# Mutating an antibody Fv against an archaeal LysR family regulator

The binder, an antibody Fv, covers a surface of an archaeal LysR family transcriptional regulator formed by helices, short strands and a glycine-rich loop. This surface combines exposed hydrophobic side chains, a basic patch and several acidic residues.

Target sequence: MKLKPKFKLWLEMDGKPIIGEGKADLLMEIYETGSLSAAARNLNISYRHAHEMVSELNERCGMEIIATEVGGASGGGTRLTKKGRKLVESYLAMKDGLENWLESQTI

Starting Fv: VH: QVQLVQSGAEVKKPGASVKVSCKASGYTFTVFAITWVRQAPGQGLEWMGWIYAAEDDTNYAQRLQGRVTMTTDTSTSTAYMELRSLRSDDTAVYYCARLQVRLSDSGEVQPPPWGQGTLVTVSS VL: DIQMTQSPSSLSASVGDRVTITCRASQSIGKFLNWYQQKPGKAPKLLISAASRLASGVPSRFSGSGSGTDFTLTISSLQPDDFATYYCQQASFSTATFGQGTKLEIK

Predicted complex (target, then binder):
């Protein structure tokens, strides 16, 4: 029997969950598409659920992680703020480090 | 229709500077980064850096740090790349691009828009 | 900056051949890797995003795979239109570095 270890990673602030795999995936899709609705569609979640996730993230961080841009003729969009990009980058770097460590292990 | 239109070709002497413009249309300029990429004759693509207009946030390739400055003018939806202290090996075609992927209404990956390229020649 | 190393640097092949090009990142980039095709005098054209996601209008003979540090572009049956230079490109938040390219030639 060969067992492959797995993990779940989330980051907390003041005892509250801030970002785990689900929110990181959503932020990545927002980054790529520039659209919350497209991001939700790509992740097979409702727009309402995606909106709740980003609202919770902004609230718990006490800062804008995601911002809405108002557009003229081209319409608006959704982007990660600089702090939002750094948050996702930190999460992904930590996740990659743990994945690499686990690949060197045998159970 | 998304378009990126660049300024025309330039000829420069070593030690000078060049500033290439990239005017964007057909999308919300402040939502995405503009990435600058160059290609010397017969060589591969070299990432130079990117800029986000909304926060005036930049990141430059380590090799170009100190010689490159990227800026935007959001009122004209135009990005600029300035390369200083030019050398002959800076001769290249300079591209701007919006490399972040978008999906169509049917969920298909849209090709990222690239500018037409700007030839910068550095010769004595 | 993350270094992207392609192999081979050049390749000669005949129409109908199966072609494989590899790309290695100097550190894990997850699935944030794109493949581009470039013909002389033209801007690069996106073939594959997110390691394996075919871009609109790209023939199904192109496929991509991999995650982490090791990625592969495969052309299952080479066509005359496929003779070009191919680049992998890191699509992470911090940098957008390209591999050095693979020139695919007839023969």
């Amino acid at each position: 029997m060969k067992l492959k270890p797995k993990f779940k990673l989330w980051l907390e602030m003041d005892g509250k969950p801030i970002i785990g795999e689900g929110k990181a995936d959503l932020l990545m899709e927002i980054y790529e598409t520039g659209s919350l609705s497209a991001a939700a569609r790509n992740l097979n979640i409702s727009y309402r659920h995606a909106h709740e996730m980003v609202s919770e993230l902004n609230e718990r961080c006490g800062m804008e992680i995601i911002a809405t841009e108002v557009g003229g003729a081209s319409g608006g969009g959704t982007r990660l703020t600089k702090k939002g990009r750094k948050l996702v980058e930190s999460y992904l770097a930590m996740k990659d480090g743990l994945e690499n460590w686990l690949e060197s292990q045998t159970i | 229709q998304v378009q990126l239109v660049q300024s025309g070709a330039e000829v420069k002497k070593p030690g000078a500077s060049v500033k290439v413009s990239c005017k964007a249309s057909g999308y919300t300029f402040t939502v995405f980064a503009i990435t600058w990429v160059r290609q010397a004759p017969g060589q591969g693509l070299e990432w130079m850096g990117w800029i986000y207009a909304a926060e005036d946030d930049t990141n430059y390739a380590q090799r170009l740090q100190g010689r490159v400055t990227m800026t935007t003018d959001t009122s004209t939806s135009t990005a600029y790349m300035e390369l200083r202290s030019l050398r002959s090996d800076d001769t290249a075609v300079y591209y701007c691009a919006r490399l972040q992927v978008r999906l169509s209404d049917s969920g298909e990956v849209q090709p990222p828009p690239w500018g037409q390229g700007t030839l910068v020649t550095v010769s004595s | 900056d993350i270094q992207m190393t392609q192999s081979p640097s050049s390749l000669s092949a005949s129409v109908g051949d199966r072609v494989t090009i590899t790309c290695r990142a100097s550190q894990s980039i997850g699935k944030f890797l794109n493949w581009y095709q470039q013909k002389p005098g033209k801007a690069p054209k996106l073939l594959i995003s997110a390691a394996s996601r075919l871009a609109s209008g790209v023939p199904s003979r192109f496929s991509g795979s991999g995650s982490g540090t090791d990625f592969t572009l495969t052309i299952s049956s080479l066509q005359p239109d496929d003779f070009a230079t191919y680049y992998c490109q890191q699509a992470s938040f911090s940098t957008a570095t390209f591999g050095q390219g693979t020139k695919l030639e007839i023969k």

All structures and outcomes here come from computation, and none from measurement. Binder residues carry H: or L: for the heavy or light chain, and target residues have no prefix. Numbering is sequential along each chain and follows no antibody scheme. Each trial is compared with the baseline, the best design up to that point.

## 1. H:T30->D + L:S94->D

H:T30 in CDR-H1 hydrogen-bonds to E69, and L:S94 in CDR-L3 grazes E89. The pair seems to diminish predicted affinity greatly and is dropped. Each new aspartate lies near a target glutamate, which suggests charge repulsion, although their shares cannot be separated.

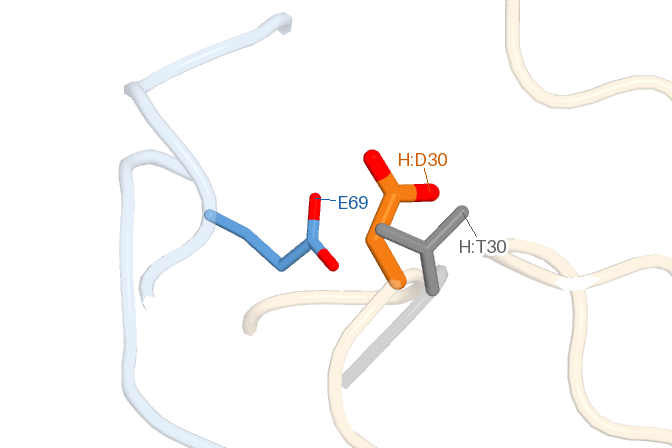
H:T30->D beside E69, with the old side chain gray, the new one orange and target residues blue. In every panel, a dashed line is a polar contact in that particular model; the discussion ignores those that don't recur across predictions.

## 2. L:F93->L

L:F93 in CDR-L3 rests against M28, Y31, L80 and V88. The predicted effect of leucine is favorable for binding, and it enters the baseline. It keeps M28 and Y31 and exchanges the other two contacts for E89. A smaller, flexible hydrophobic group may fit between these helices more easily than a ring.

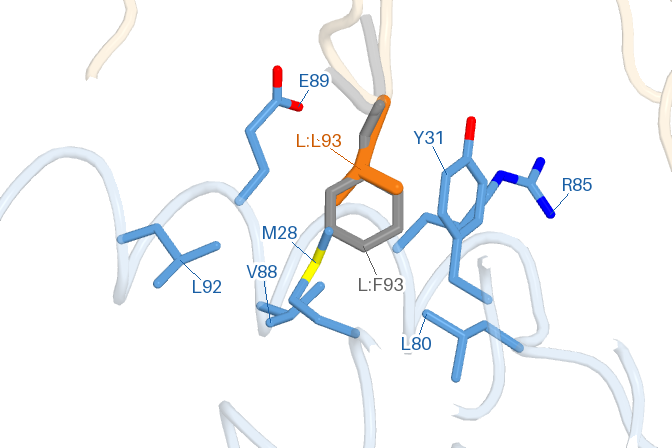
L:F93->L among M28, Y31, L80, V88 and E89.

## 3. L:S28->D + L:S92->P

L:S28 in CDR-L1 hydrogen-bonds to D96, while L:S92 in CDR-L3 brushes Y31 and E89. There is reason to expect that the pair makes binding weaker, so the baseline stands. Aspartate replaces the hydrogen bond with a like charge beside D96, and proline loses touch with E89. Repulsion, a constrained backbone or both could be responsible.

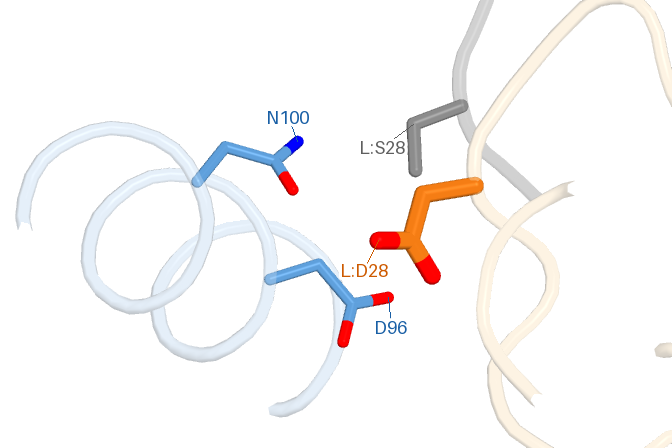
L:S28->D with D96 and N100.

## 4. H:E55->Y

H:E55 in CDR-H2 forms salt bridges with R79 and R85 and a hydrogen bond to the K82 backbone. Taken alone, the tyrosine variant is predicted to bind far less tightly than the baseline and is set aside. The ring lies against R79 alone, and H:T30 loses its hold on E69. The basic patch probably needs the negative charge.

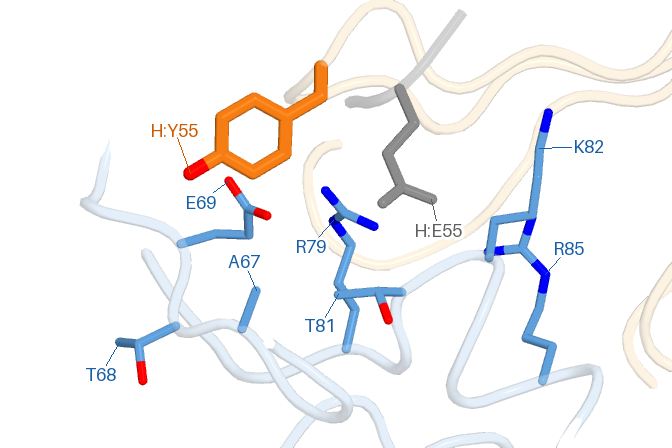
H:E55->Y with E69, R79, T81, K82 and R85.

## 5. L:L93->I

L:L93 contacts M28, Y31 and E89. In summary, isoleucine is a neutral change for predicted binding, and leucine stays. The isomer retains M28 and Y31 and reaches R85 in place of E89, so the site appears to tolerate either branching pattern.

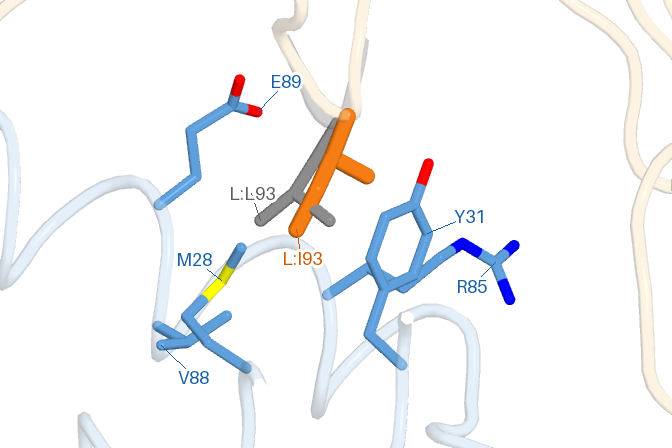
L:L93->I among M28, Y31, R85 and E89.

## 6. H:T28->Y + H:R102->N

H:T28 in CDR-H1 hydrogen-bonds to the backbone of S74, G75 and G76, and H:R102 in CDR-H3 to that of T33. Together the mutations seem to lower modelled affinity and are not kept. Tyrosine spreads across the glycine-rich loop but gives up the G75 bond, while asparagine only skims E32 and T33. The added packing may not repay the lost hydrogen bonds.

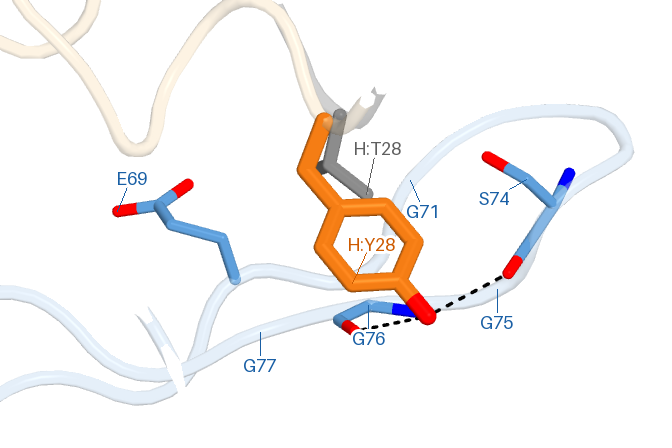
H:T28->Y with S74, G75, G76 and G77.

## 7. H:D105->S

H:D105 in CDR-H3 forms a salt bridge with R41. The computed effect of serine is favorable for binding, and it joins the baseline. It makes only slight contact with R41 and N42, so the contacts do not explain the gain. One possibility is that a negative charge is costly on a loop that also approaches the acidic E29 and E32.

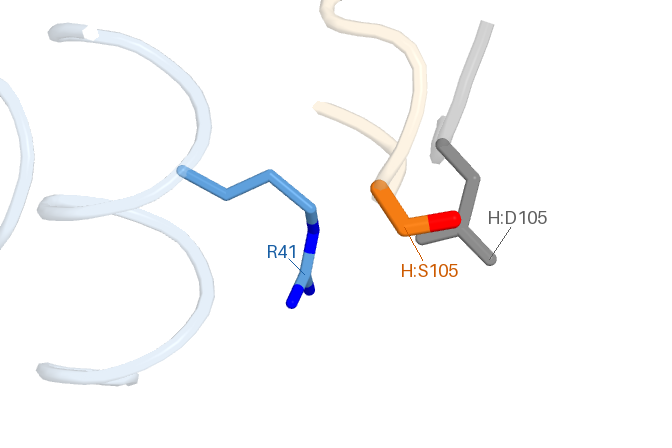
H:D105->S beside R41.

## 8. H:E55->T

H:E55 bridges R79 and R85 and lies against T81 and K82. There is reason to expect that threonine makes binding much weaker, and glutamate is retained. The short, neutral side chain scarcely reaches R79. As with tyrosine, both salt bridges vanish, which supports a need for a carboxylate with sufficient reach.

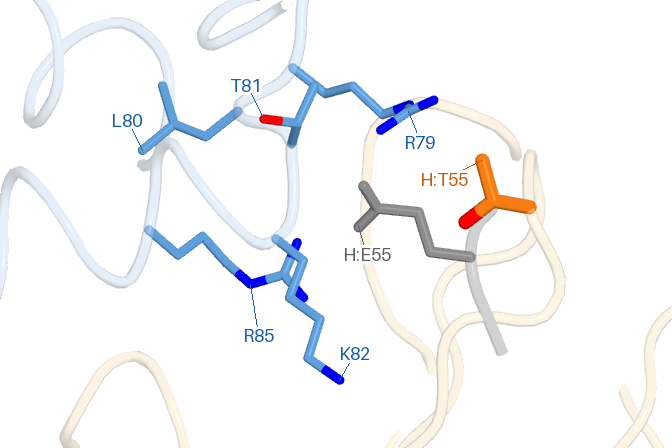
H:E55->T with R79, T81, K82 and R85.

## 9. H:L103->G + H:Q110->K

In CDR-H3, H:L103 grazes E29, E32, T33 and N42, while H:Q110 has no stable target contact. In the prediction, this variant may well bind more tightly than the baseline, which it replaces. The backbones of H:G103 and H:S104 now hydrogen-bond to E32, and H:S105 bonds to E29, although H:Y52 releases Y31. Removing leucine may let the loop settle on this polar surface. H:K110 makes no lasting contact but could contribute through charge or loop shape.

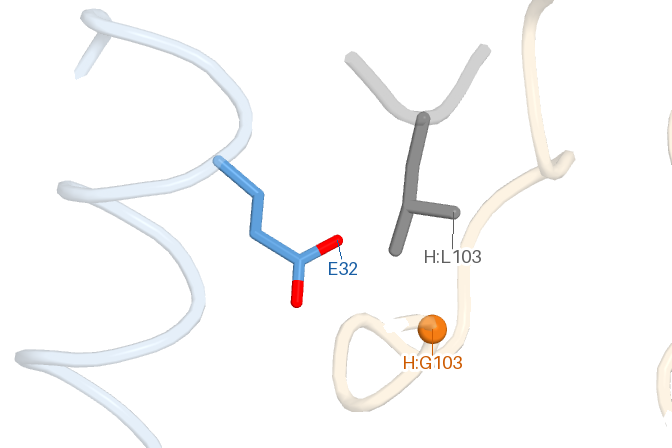
H:L103->G near E32, with the old binder laid onto the new pose.

## 10. H:F32->W

H:F32 in CDR-H1 sits on T33 and G34. Tryptophan amounts to a neutral change in predicted binding, so phenylalanine remains. The larger ring keeps both contacts and adds E32, suggesting that either aromatic group covers this spot adequately.

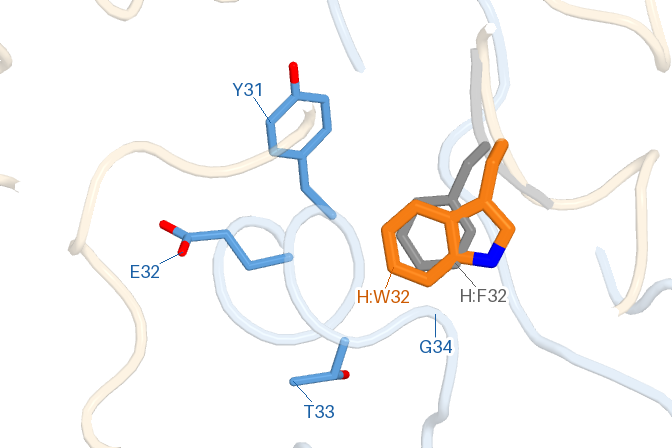
H:F32->W with Y31, E32, T33 and G34.

## 11. L:S28->A

In the current baseline, L:S28 only brushes N100. Alanine seems to leave predicted affinity intact and is not adopted. It has no persistent target contact, so the serine hydroxyl probably contributes little at this edge of the interface.

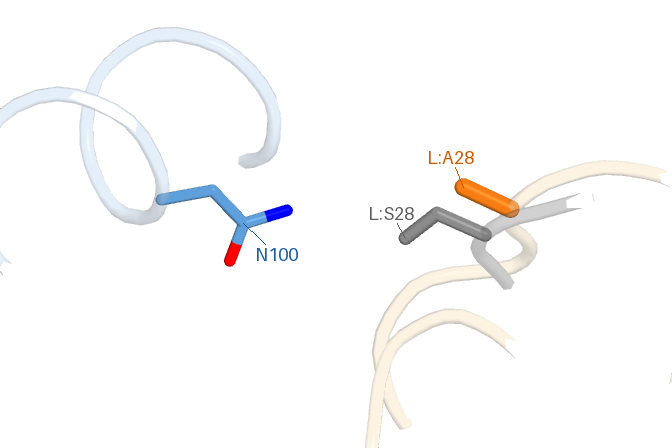
L:S28->A with N100.

## 12. H:G107->S

H:G107 in CDR-H3 lightly touches E29 and N42. The modelled effect of serine is neutral for binding, and glycine stays. Serine gains a hydrogen bond to N42, and L:S28 regains one to D96. Such bonds may do little more than replace those made with water.

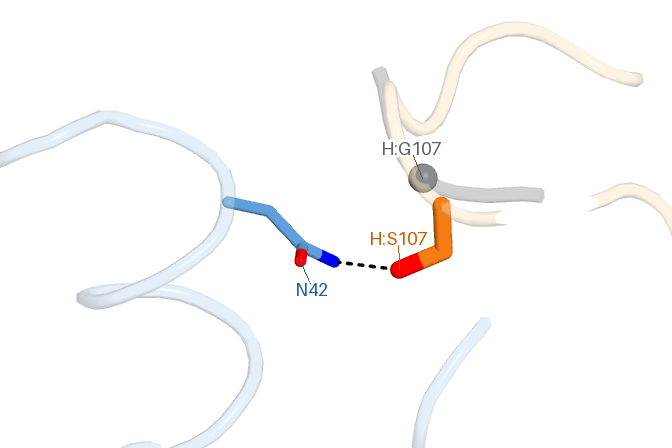
H:G107->S beside N42.

## 13. H:G103->W + L:S92->P

The H:G103 backbone hydrogen-bonds to E32, and L:S92 now bonds to E89. There is reason to expect weaker binding from this pair, which is discarded. Tryptophan keeps the E32 bond and meets M28 and Y31, but H:S105 loses E29 and E32, and proline forfeits the E89 bond. The lost polar contacts may outweigh the new packing. L:S92->P also appears in trial 3 but is never isolated.

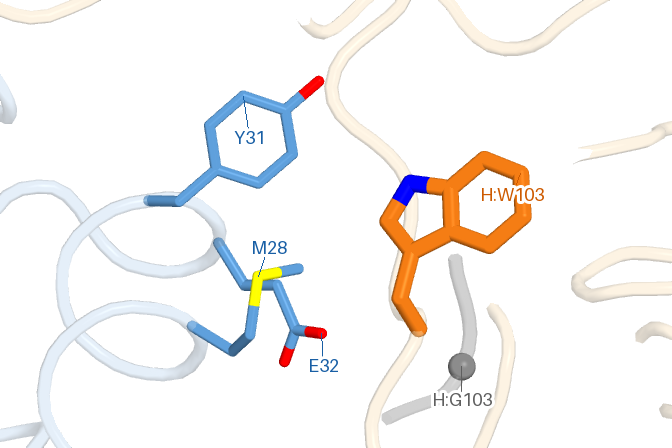
H:G103->W with M28, Y31 and E32.

## 14. H:Y27->Q

H:Y27 in CDR-H1 makes only marginal contact with S74. Taken alone, the glutamine variant is predicted to bind less tightly than the baseline, so tyrosine stays. Glutamine touches S74 just as lightly, leaving the loss unexplained by contacts. The ring may support the shape of CDR-H1.

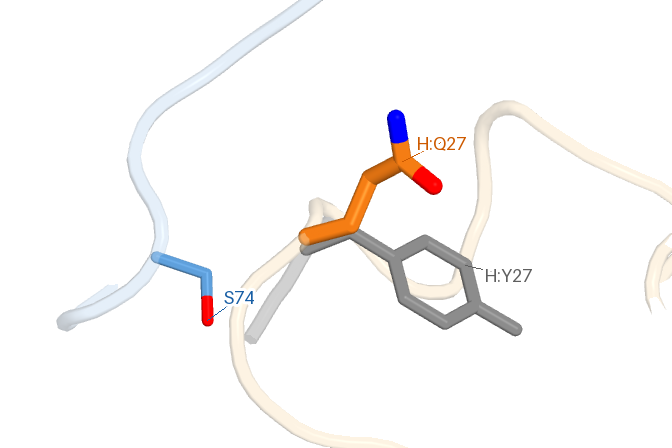
H:Y27->Q near S74.

## 15. H:V101->R + H:R102->K

In CDR-H3, H:V101 skims E32, and H:R102 skims M28, E32 and L92. Overall, the pair is a setback for predicted binding and is not carried forward. H:R101 forms a salt bridge with E32 and H:K102 with E29, but the backbone bonds from H:G103 and H:S104 to E32 disappear, as does the H:T30 bond to E69. The new charge pairs may displace a better loop arrangement.

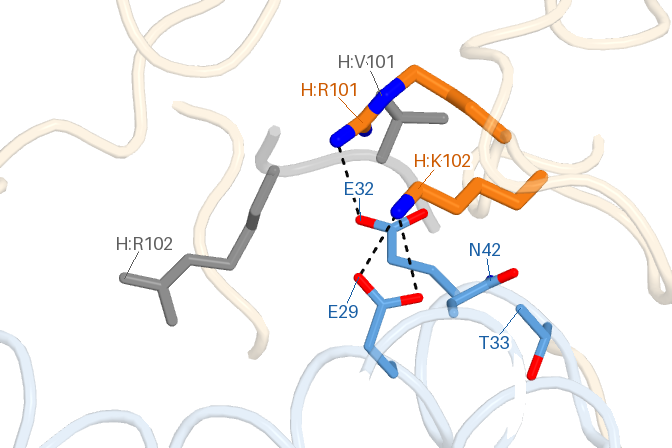
H:V101->R + H:R102->K with E29, E32, T33 and N42, the old binder laid onto the new pose.

## 16. H:F32->V

H:F32 covers T33 and G34. Valine seems to reduce computed affinity sharply, and the baseline is unchanged. It loses both contacts and only grazes Y31, while H:S105 lets go of E32 and N42. Given the tolerance for tryptophan, this position likely needs the reach of a large ring.

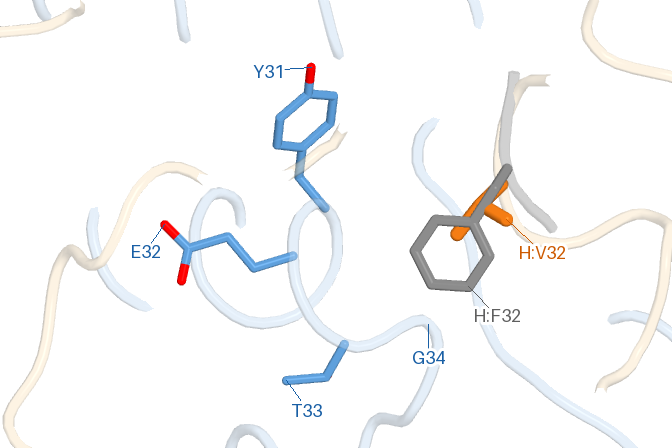
H:F32->V with Y31, E32, T33 and G34.

## 17. H:G103->D

H:G103 engages E32 through its backbone. The predicted effect of aspartate is neutral for binding, and glycine is kept. Aspartate merely brushes T33 and several CDR-H3 hydrogen bonds are lost, but H:Y52 recovers Y31 and H:Y27 bonds to S74. These exchanges may cancel, so glycine itself does not appear essential.

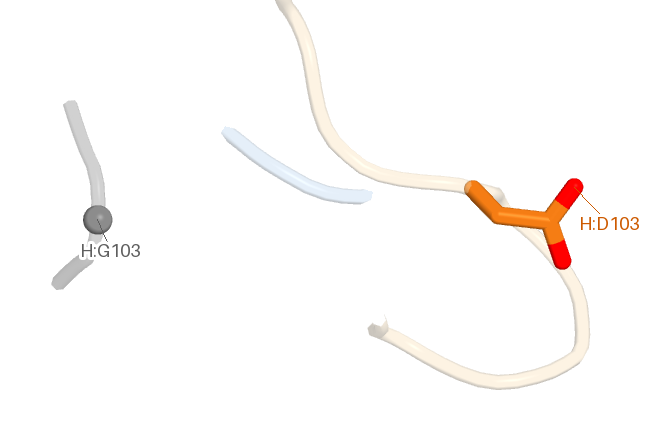
H:G103->D with the old binder laid onto the new pose and no target residue close enough to draw.

## Final design and target preferences

The best design carries L:F93->L + H:D105->S + H:L103->G + H:Q110->K. It is predicted to bind far better than the starting Fv, and its interface is modelled with confidence.

Final Fv: VH: QVQLVQSGAEVKKPGASVKVSCKASGYTFTVFAITWVRQAPGQGLEWMGWIYAAEDDTNYAQRLQGRVTMTTDTSTSTAYMELRSLRSDDTAVYYCARLQVRGSSSGEVKPPPWGQGTLVTVSS VL: DIQMTQSPSSLSASVGDRVTITCRASQSIGKFLNWYQQKPGKAPKLLISAASRLASGVPSRFSGSGSGTDFTLTISSLQPDDFATYYCQQASLSTATFGQGTKLEIK

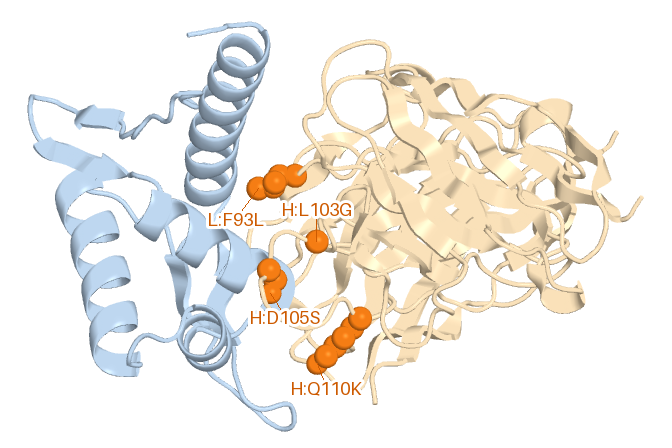
The final complex, with the target pale blue, the binder pale orange and side chains that differ from the start as orange spheres.

The predictions favor glutamate at H:55 facing the basic patch of R79, K82 and R85, where H:D57 also forms salt bridges. They favor an aromatic ring at H:32 over T33 and G34, and leucine or isoleucine at L:93 against M28 and Y31. They support keeping H:Y27 and, on the evidence of paired mutations only, the hydrogen-bonding H:T28, H:T30 and L:S92. Along E29, E32 and N42, the preferred CDR-H3 has serine at H:105 and glycine or aspartate at H:103, the latter two tested only alongside H:K110.

The predictions disfavor removing the charge at H:55 or shrinking H:32 to valine. Combinations that put aspartate beside E69, E89 or D96, or proline at L:92, also fare poorly. Extra salt bridges or packing bring no predicted benefit in the trials where existing hydrogen bonds are lost to a bulkier or longer side chain.